Q: The target is a (2Fe-2S) ferredoxin domain-containing protein from Micromonosporaceae.

Target sequence: MTDAPPPDVPAVLVCRGCCCGTVAKHPDTDHEAHLARLHRAQEAGELTVRVTDCLNNCDNSNTVVVRPSTAGRRLGGRVTWFGEVLDTGLVEELVSWTAAGGPGAARLPARLADRRQEAPSDRTVAPGE

Starting nanobody, numbered sequentially: QVQLVESGGGLVQPGGSLRLSCAASGFTSSDYSMGWFRQDPGKEREFVAALSWSSGSTAYADSVKGRFTISRDNAKNTLYLQMNNPKPEDTAVYYCARGLFDGPDDDVDEYFYWGQGTQVTVSS

Computed backbone of the complex, before any changes:
């Protein structure tokens, strides 16, 4: 498995810190099903996925960040931040978009574009304890 | 709890050398890149160099290739920037940064944690 070069696919970073992924704040979201869907897409070679601690974006939980593939970056793709990724349809669109090439290589669907945001502006603040 | 503390800045003559250090602490994940950026007053931060912590792979801005070297010391959890043959245009505040993803990248938006910066002044 590790003997082959990794596929050139977008990387997905899923926040599961602070408010992201909590039933207390988002009781109507099946947070584990969203993660499971992303892991299935990784198993299919369509993206890579990693879970991370708080990204200091609690006002816009749940946060997802997508890094372009190498090919996508050559086409002008950049890291893209999404907030309020709270329904299964948005996760399916995110998987479809990344499988089609992601940032730079595939057109961003309108519902995902509505969730797009700038990275949090505070570059010096560590996540709260 | 993540902290990045730069040191080693100061005044240097053209053609000399200077080494910047960035002590890192408080990380909860080991899959990351680290990098150096620099900034003139009133301008956007400019990429200088980056390093993948896991693989040691590096990337450099064209303006510093052959003159600057990024490196790390795993035991001290410290990132370095060796600045050889600096020029007056290298004068800036230098920032250490830790990325969200592994692998060196020149995109400032991949870097989430930042130090407070250290001034480097190359005399004219």
């Amino acid at each position: 498995m590790t003997d082959a070069p990794p596929p050139d696919v977008p990387a997905v970073l899923v926040c599961r810190g602070c408010c992201c992924g909590t039933v207390a704040k988002h009781p109507d979201t099946d947070h584990e099903a969203h993660l499971a869907r992303l892991h299935r897409a990784q198993e299919a070679g369509e993206l890579t996925v990693r879970v991370t601690d708080c990204l200091n974006n609690c006002d816009n939980s749940n946060t997802v960040v997508v890094r372009p593939s190498t090919a996508g970056r050559r086409l002008g793709g950049r890291v893209t931040w999404f907030g309020e990724v709270l329904d299964t349809g948005l996760v399916e669109e995110l998987v479809s978009w990344t499988a089609a090439g992601g940032p730079g290589a595939a057109r961003l669907p309108a519902r995902l574009a509505d969730r797009r945001q700038e990275a949090p502006s505070d570059r010096t603040v560590a996540p709260g304890e | 709890q993540v902290q990045l503390v730069e040191s080693g800045g100061g005044l240097v003559q053209p053609g000399g050398s200077l080494r910047l250090s960035c002590a890192a602490s408080g990380f909860t994940s080991s899959d990351y890149s680290m990098g150096w950026f620099r900034q003139d007053p009133g301008k956007e931060r400019e990429f200088v160099a980056a390093l993948s912590w896991s693989s040691g792979s590096t990337a450099y801005a064209d303006s510093v290739k052959g003159r600057f070297t990024i490196s790390r010391d795993n035991a001290k959890n410290t990132l370095y920037l060796q600045m050889n043959n600096p020029k007056p245009e290298d004068t800036a505040v230098y920032y250490c940064a830790r990325g969200l993803f592994d692998g060196p990248d020149d995109d400032v938006d991949e870097y989430f944690y930042w130090g407070q910066g250290t001034q480097v002044t190359v005399s004219s």

A: All structures and binding effects here are computed and would need experiments to confirm them.

Q: Is the predicted effect of the binder substitution Ser33→Ala on affinity positive, negative or null?

A: Essentially null. Neither side chain at this CDR1 position makes steady contact with the target, so the hydroxyl seems dispensable. The starting design remains the parent, the best design so far.

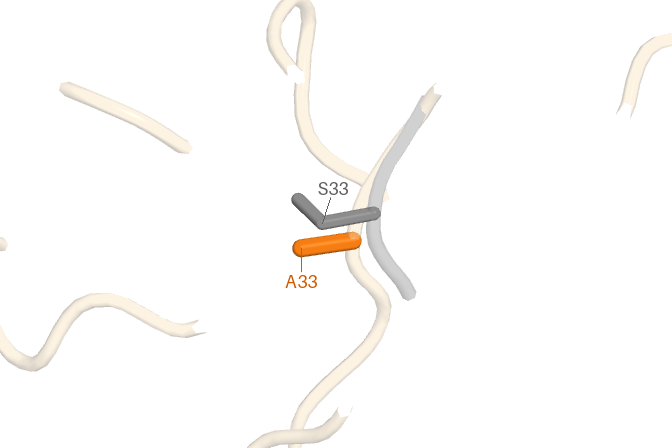
Ser33→Ala, with no target residue near enough to draw; close-ups show old side chains in gray, new ones in orange and target residues in blue. The close-ups each come from a single predicted structure, whose polar contacts are dashed; the text goes by what most predictions agree on, which may be fewer bonds.

Q: After Ser29→Leu, Phe101→Val and Asp106→Thr, does predicted binding go down?

A: No, it stays about level, and the parent is kept. Position 29 makes no steady contact either way. In CDR3, Phe101 rests against the target's Ala11, Leu13, Val65 and Arg67, whereas the smaller valine meets Leu13, Arg50 and Arg67. Thr106 loses aspartate's salt bridge to target Arg73, but the pose shifts and binder Asp107 and Asp109 pair with that arginine, perhaps compensating.

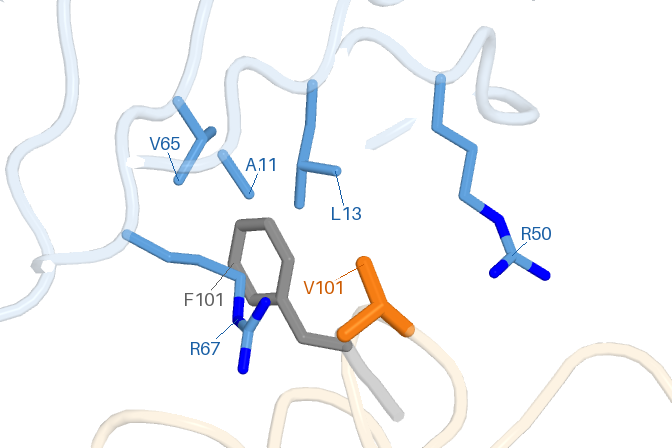
Phe101→Val with target Ala11, Leu13, Arg50, Val65 and Arg67.

Q: If the parent acquires Phe112→Trp, which way would binding move?

A: Downward, the prediction says, so it is dropped. Tryptophan keeps this CDR3 position's packing on target Leu55, Asn56 and Trp81, and adds Pro120 and Arg123. However, binder Gly103 loses its backbone hydrogen bond to target Arg67. The bulkier ring may unsettle the loop, though the contacts do not fully explain the decline.

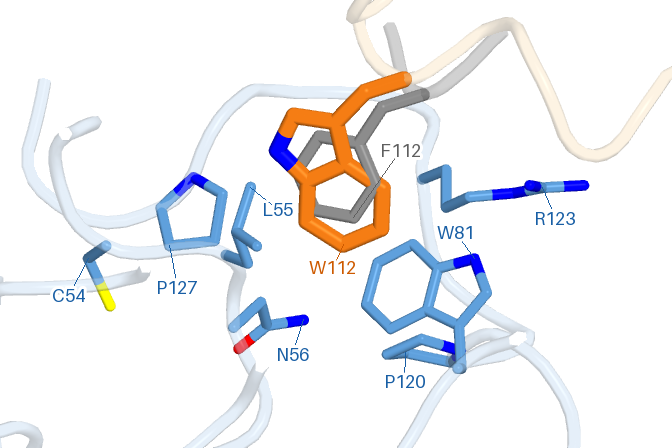
Phe112→Trp with target residues including Leu55, Asn56, Trp81, Pro120 and Arg123.

Q: Is the Asp107→Glu variant worth pursuing for binding?

A: Yes, it is predicted to bind better and becomes the parent. This CDR3 residue trades packing on target Arg78 for Arg73, and the pose shifts. Binder Asp109 and Glu110 replace Asp105 and Asp106 as Arg73's salt-bridge partners, and Asp109 hydrogen-bonds to the target's Val79 backbone. Since the charge is unchanged, the extra methylene probably helps by repositioning the acidic loop.

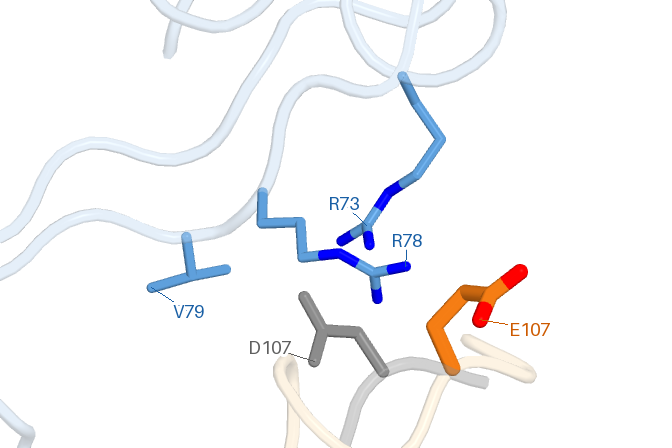
Asp107→Glu with target Arg73, Arg78 and Val79.

Q: Is Asp109→Asn a favourable change for binding?

A: No, it is predicted to be unfavourable and is set aside. Asp109 forms a salt bridge with target Arg73, packs against Val79 and bonds to its backbone. Asparagine, similar in size but neutral, keeps none of this. Other binder acids pair with Arg73, but Asp105 and Glu110 lose their bridges to target Arg67. The charge at 109 appears to hold the loop in register.

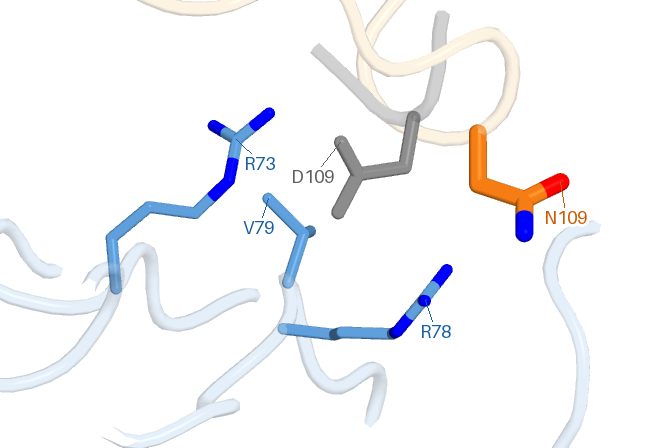
Asp109→Asn with target Arg73, Arg78 and Val79.

Q: Would a variant with Leu100→Arg, Glu107→Asn and Tyr113→Phe beat the parent?

A: No, its predicted binding falls far short. Leu100, in CDR3, lies against target Leu13 and Trp81. Arginine gains hydrogen bonds to target Thr52 and the Cys54 backbone but leaves Trp81. Asn107 only grazes target Arg73, while Phe113 settles against Leu55 and Asn56. In the shifted pose, binder Phe101 loses target Ala11 and Val65. Placing a charge on this hydrophobic patch may be costly, though the substitutions cannot be separated.

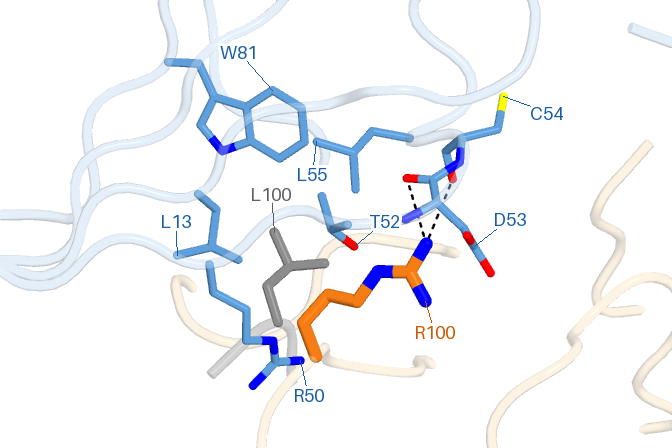
Leu100→Arg with target residues including Leu13, Arg50, Thr52, Cys54 and Trp81.

Q: Is the combined effect of Asp31→Ser, Val108→Asp and Phe112→Tyr positive, negative or null?

A: About null in the prediction, so the parent stays. Tyrosine keeps the packing on target Trp81 and Pro120, adds Ala119 and hydrogen-bonds to the Leu55 backbone. Asp108 forms a salt bridge with target Arg78, where valine had no steady contact. In CDR1, Ser31 largely gives up aspartate's packing on target Arg50, which may offset those additions.

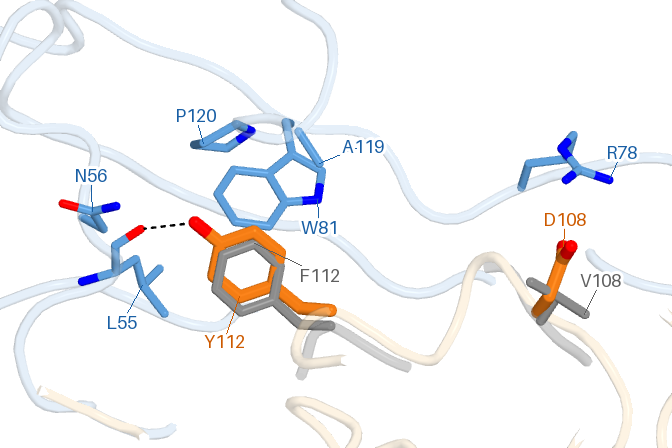
Phe112→Tyr and Val108→Asp with target residues including Leu55, Arg78, Trp81, Ala119 and Pro120.

Q: After Gly103→Ile, Asp106→Pro and Phe112→Tyr, does predicted binding drop?

A: No, it rises, and all three enter the parent. Ile103 packs against target Arg67, where glycine had no steady contact. Tyr112 again bonds to the target's Leu55 backbone and rests on Trp81, Ala119 and Pro120. Position 106 has no steady partner before or after, though proline may stiffen CDR3. Binder Asp105 also regains its bridge to target Arg73. Tyrosine appeared in the previous, level variant too, so it cannot simply take the credit.

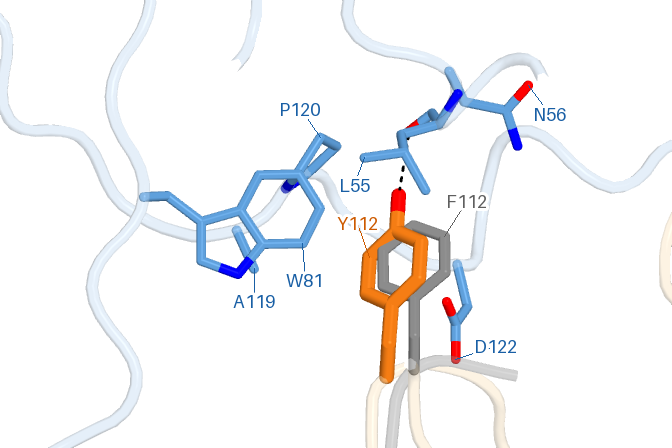
Phe112→Tyr with target residues including Leu55, Trp81, Ala119 and Pro120.

Q: With Phe101→Pro, Ile103→Leu and Tyr112→Ala, which way would binding move?

A: Sharply downward in the model, leaving the parent in place. Pro101 touches target Thr52 instead of Ala11, Leu13, Val65 and Arg67, and Leu103 loses Arg67. Ala112 retains target Trp81 and makes a backbone bond with Ser121, but gives up Leu55, Ala119 and Pro120. The pose shifts, plausibly because both aromatic anchors go at once.

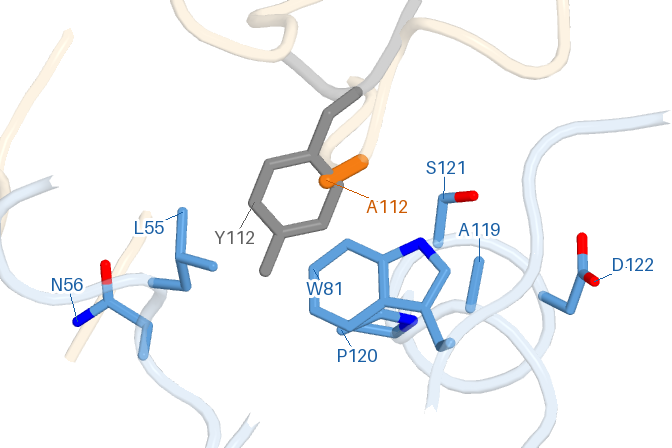
Tyr112→Ala with target residues including Leu55, Trp81, Ala119, Pro120 and Ser121.

Q: Is a variant with Leu100→Phe, Glu107→Asp and Tyr112→Arg worth pursuing?

A: No, it is predicted to bind far worse. In the parent, Leu100 fits among target Leu13, Leu55, Val65 and Trp81, Glu107 spans Arg73 and Arg78, and Tyr112 also lies on Trp81. The variant has no reliable modelled arrangement, so its contacts cannot be read. Crowding at 100 or charge at 112 could contribute, but both are guesses.

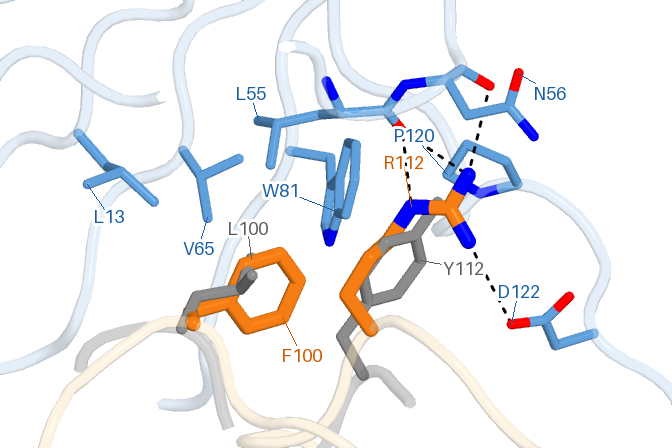
Tyr112→Arg and Leu100→Phe with target residues including Leu13, Leu55, Val65, Trp81 and Pro120.

Q: Are Leu100→Thr, Phe101→Leu and Tyr113→Trp favourable together?

A: They are predicted to be roughly neutral, and the parent is retained. Thr100 keeps target Leu13 and the backbone bond to Arg50 but loses the other packing, and Leu101 holds only Arg67. Where Tyr113 merely brushed the target, tryptophan lies on Thr52, Asp53 and Leu55 and bonds to the Cys54 backbone. That may compensate, but the pose is different, so the smaller residues need not suit the parent's arrangement.

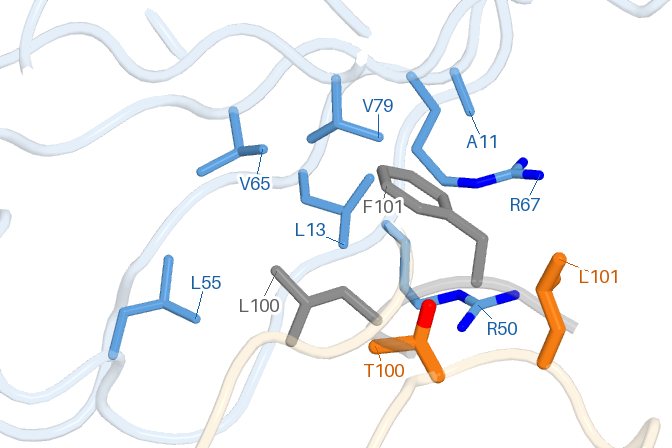
Leu100→Thr and Phe101→Leu with target residues including Ala11, Leu13, Arg50, Leu55, Val65 and Arg67.

Q: Would Leu100→Asp, Glu107→Asp and Glu110→Gly together outdo the parent?

A: No, predicted binding is far weaker. Asp100 gains a hydrogen bond to target Thr52 but abandons Leu55, Val65 and Trp81. Asp107 keeps the bridge to target Arg78 and moves from Arg73 to Val79. Gly110 forfeits glutamate's bridges to target Arg67 and Arg73, and binder Asp109 also leaves Arg73 as the pose shifts. Hydrophobic packing and charge pairing suffer together, which probably explains the large drop.

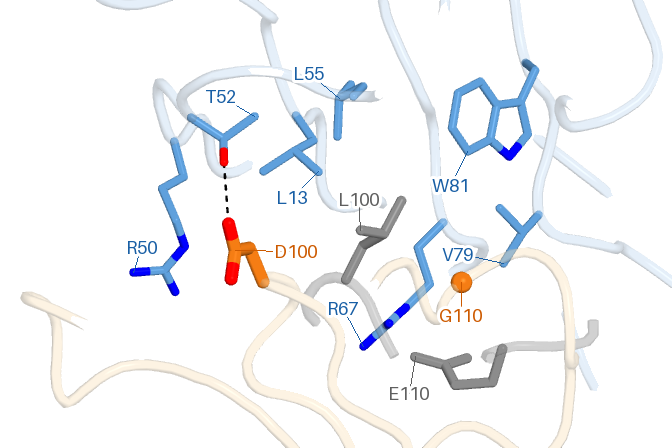
Leu100→Asp and Glu110→Gly with target residues including Leu13, Thr52, Leu55, Arg67, Val79 and Trp81.

Q: Is the effect of Asp109→Trp positive, negative or null?

A: Strongly negative in the prediction, so aspartate stays. Tryptophan packs on target Arg78 but loses the Arg73 salt bridge and the contacts with Val79, and the pose shifts. As with asparagine, the missing carboxylate is the likely cause, with bulk perhaps adding to the cost.

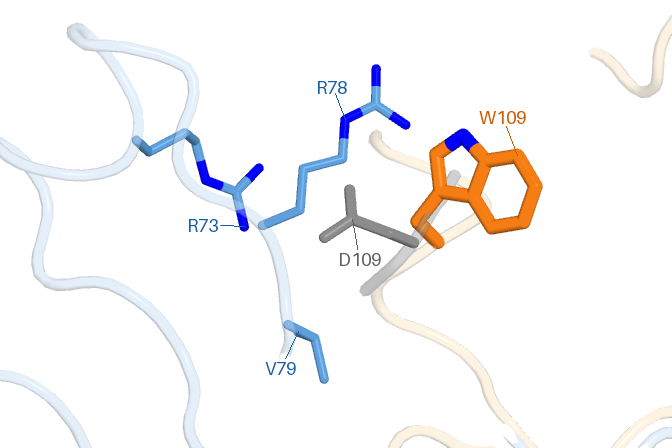
Asp109→Trp with target Arg73, Arg78 and Val79.

Q: After Asp31→Pro, does predicted binding go down?

A: No, it holds roughly level, and the parent is unchanged. Proline still packs against target Arg50 but loses the backbone hydrogen bond to it, while binder Gln1 picks up target Pro127. Neither that bond nor the charge at 31 seems essential.

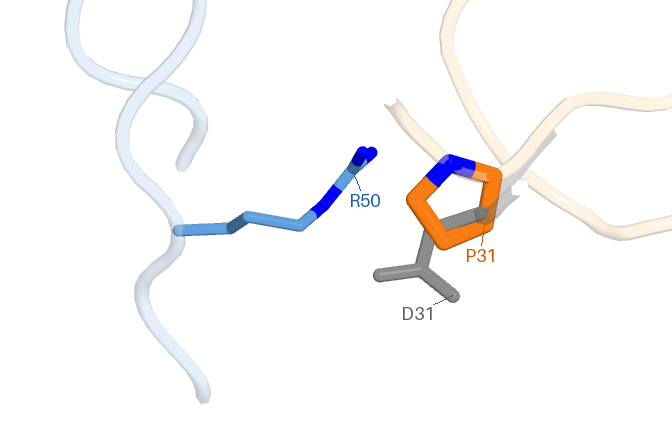
Asp31→Pro with target Arg50.

Q: If the parent acquires Asp31→Arg, Glu110→Gly and Tyr113→Arg, where would binding go?

A: Far down, according to the model. Arg31 keeps its contacts with target Arg50 but puts like charges side by side, and Arg113 only skims target Asn56. Gly110 again loses the bridges to target Arg67 and Arg73, as does binder Asp105 in the shifted pose. Removing acids and adding bases probably suits this arginine-rich surface poorly.

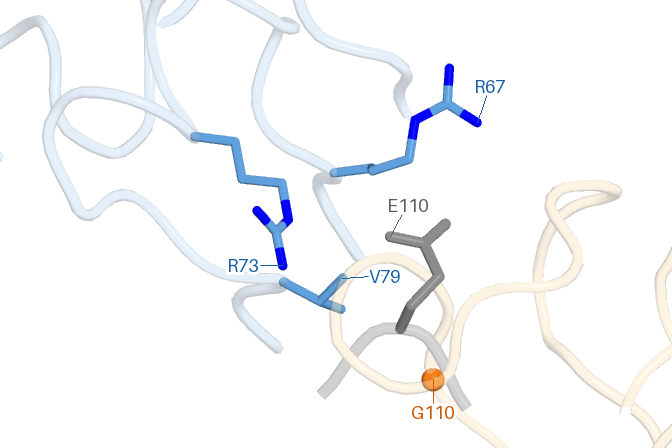
Glu110→Gly with target Arg67, Arg73 and Val79.

Q: Is a variant with Asp31→Asn, Ile103→Val and Tyr112→Leu worth pursuing?

A: No, its predicted binding is much worse. Asn31 preserves the contacts with target Arg50, but the shorter Val103 scarcely reaches Arg67. Leu112 keeps target Trp81 and Pro120 while losing Ala119 and the bond to Leu55, and binder Leu100 also loses Leu55. Since position 31 tolerates proline, positions 103 and 112 are the likelier causes.

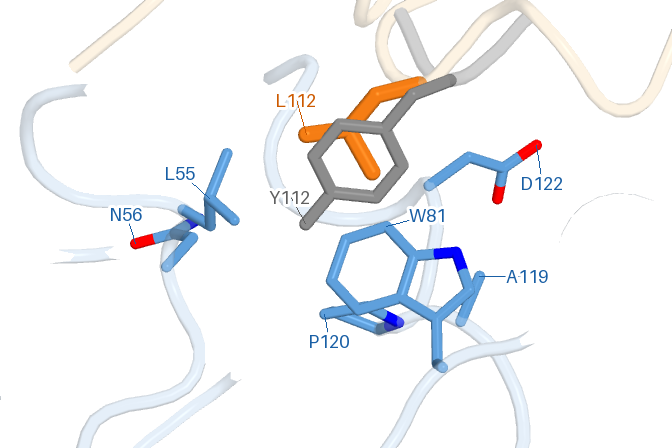
Tyr112→Leu with target residues including Leu55, Trp81, Ala119 and Pro120.

Q: Which design is best overall?

A: The parent carrying Gly103→Ile, Asp106→Pro, Asp107→Glu and Phe112→Tyr. It is predicted to bind far better than the start, with moderate confidence in the modelled interface.

Final sequence: QVQLVESGGGLVQPGGSLRLSCAASGFTSSDYSMGWFRQDPGKEREFVAALSWSSGSTAYADSVKGRFTISRDNAKNTLYLQMNNPKPEDTAVYYCARGLFDIPDPEVDEYYYWGQGTQVTVSS

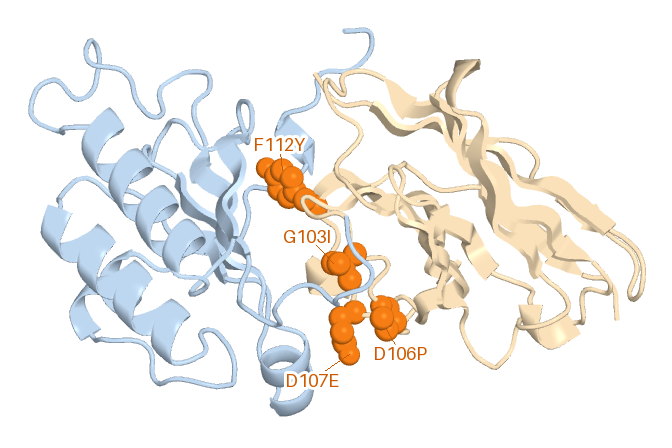
The final complex, with the target in pale blue, the binder in pale orange and side chains that differ from the start as orange spheres.

Q: What does this target want from a binder?

A: The predictions favour a CDR3 that combines hydrophobic packing with well-placed acids. Binder Leu100 and Phe101 cover the target patch around Leu13 and Val65, although smaller uncharged residues can break even in other poses. Ile103 leans on target Arg67, and Tyr112 offers a ring to Trp81 and Pro120 and a hydroxyl to the Leu55 backbone. The binder's Asp105, Glu107, Asp109 and Glu110 meet target Arg67, Arg73 and Arg78, with single substitutions supporting glutamate at 107 and aspartate at 109 most directly.

The predictions argue against removing the charge at 109 or placing tryptophan at 112. On weaker evidence from combined substitutions, they also disfavour charged residues at 100, proline at 101, glycine at 110, non-aromatic residues at 112 and positive charge near the target's arginines.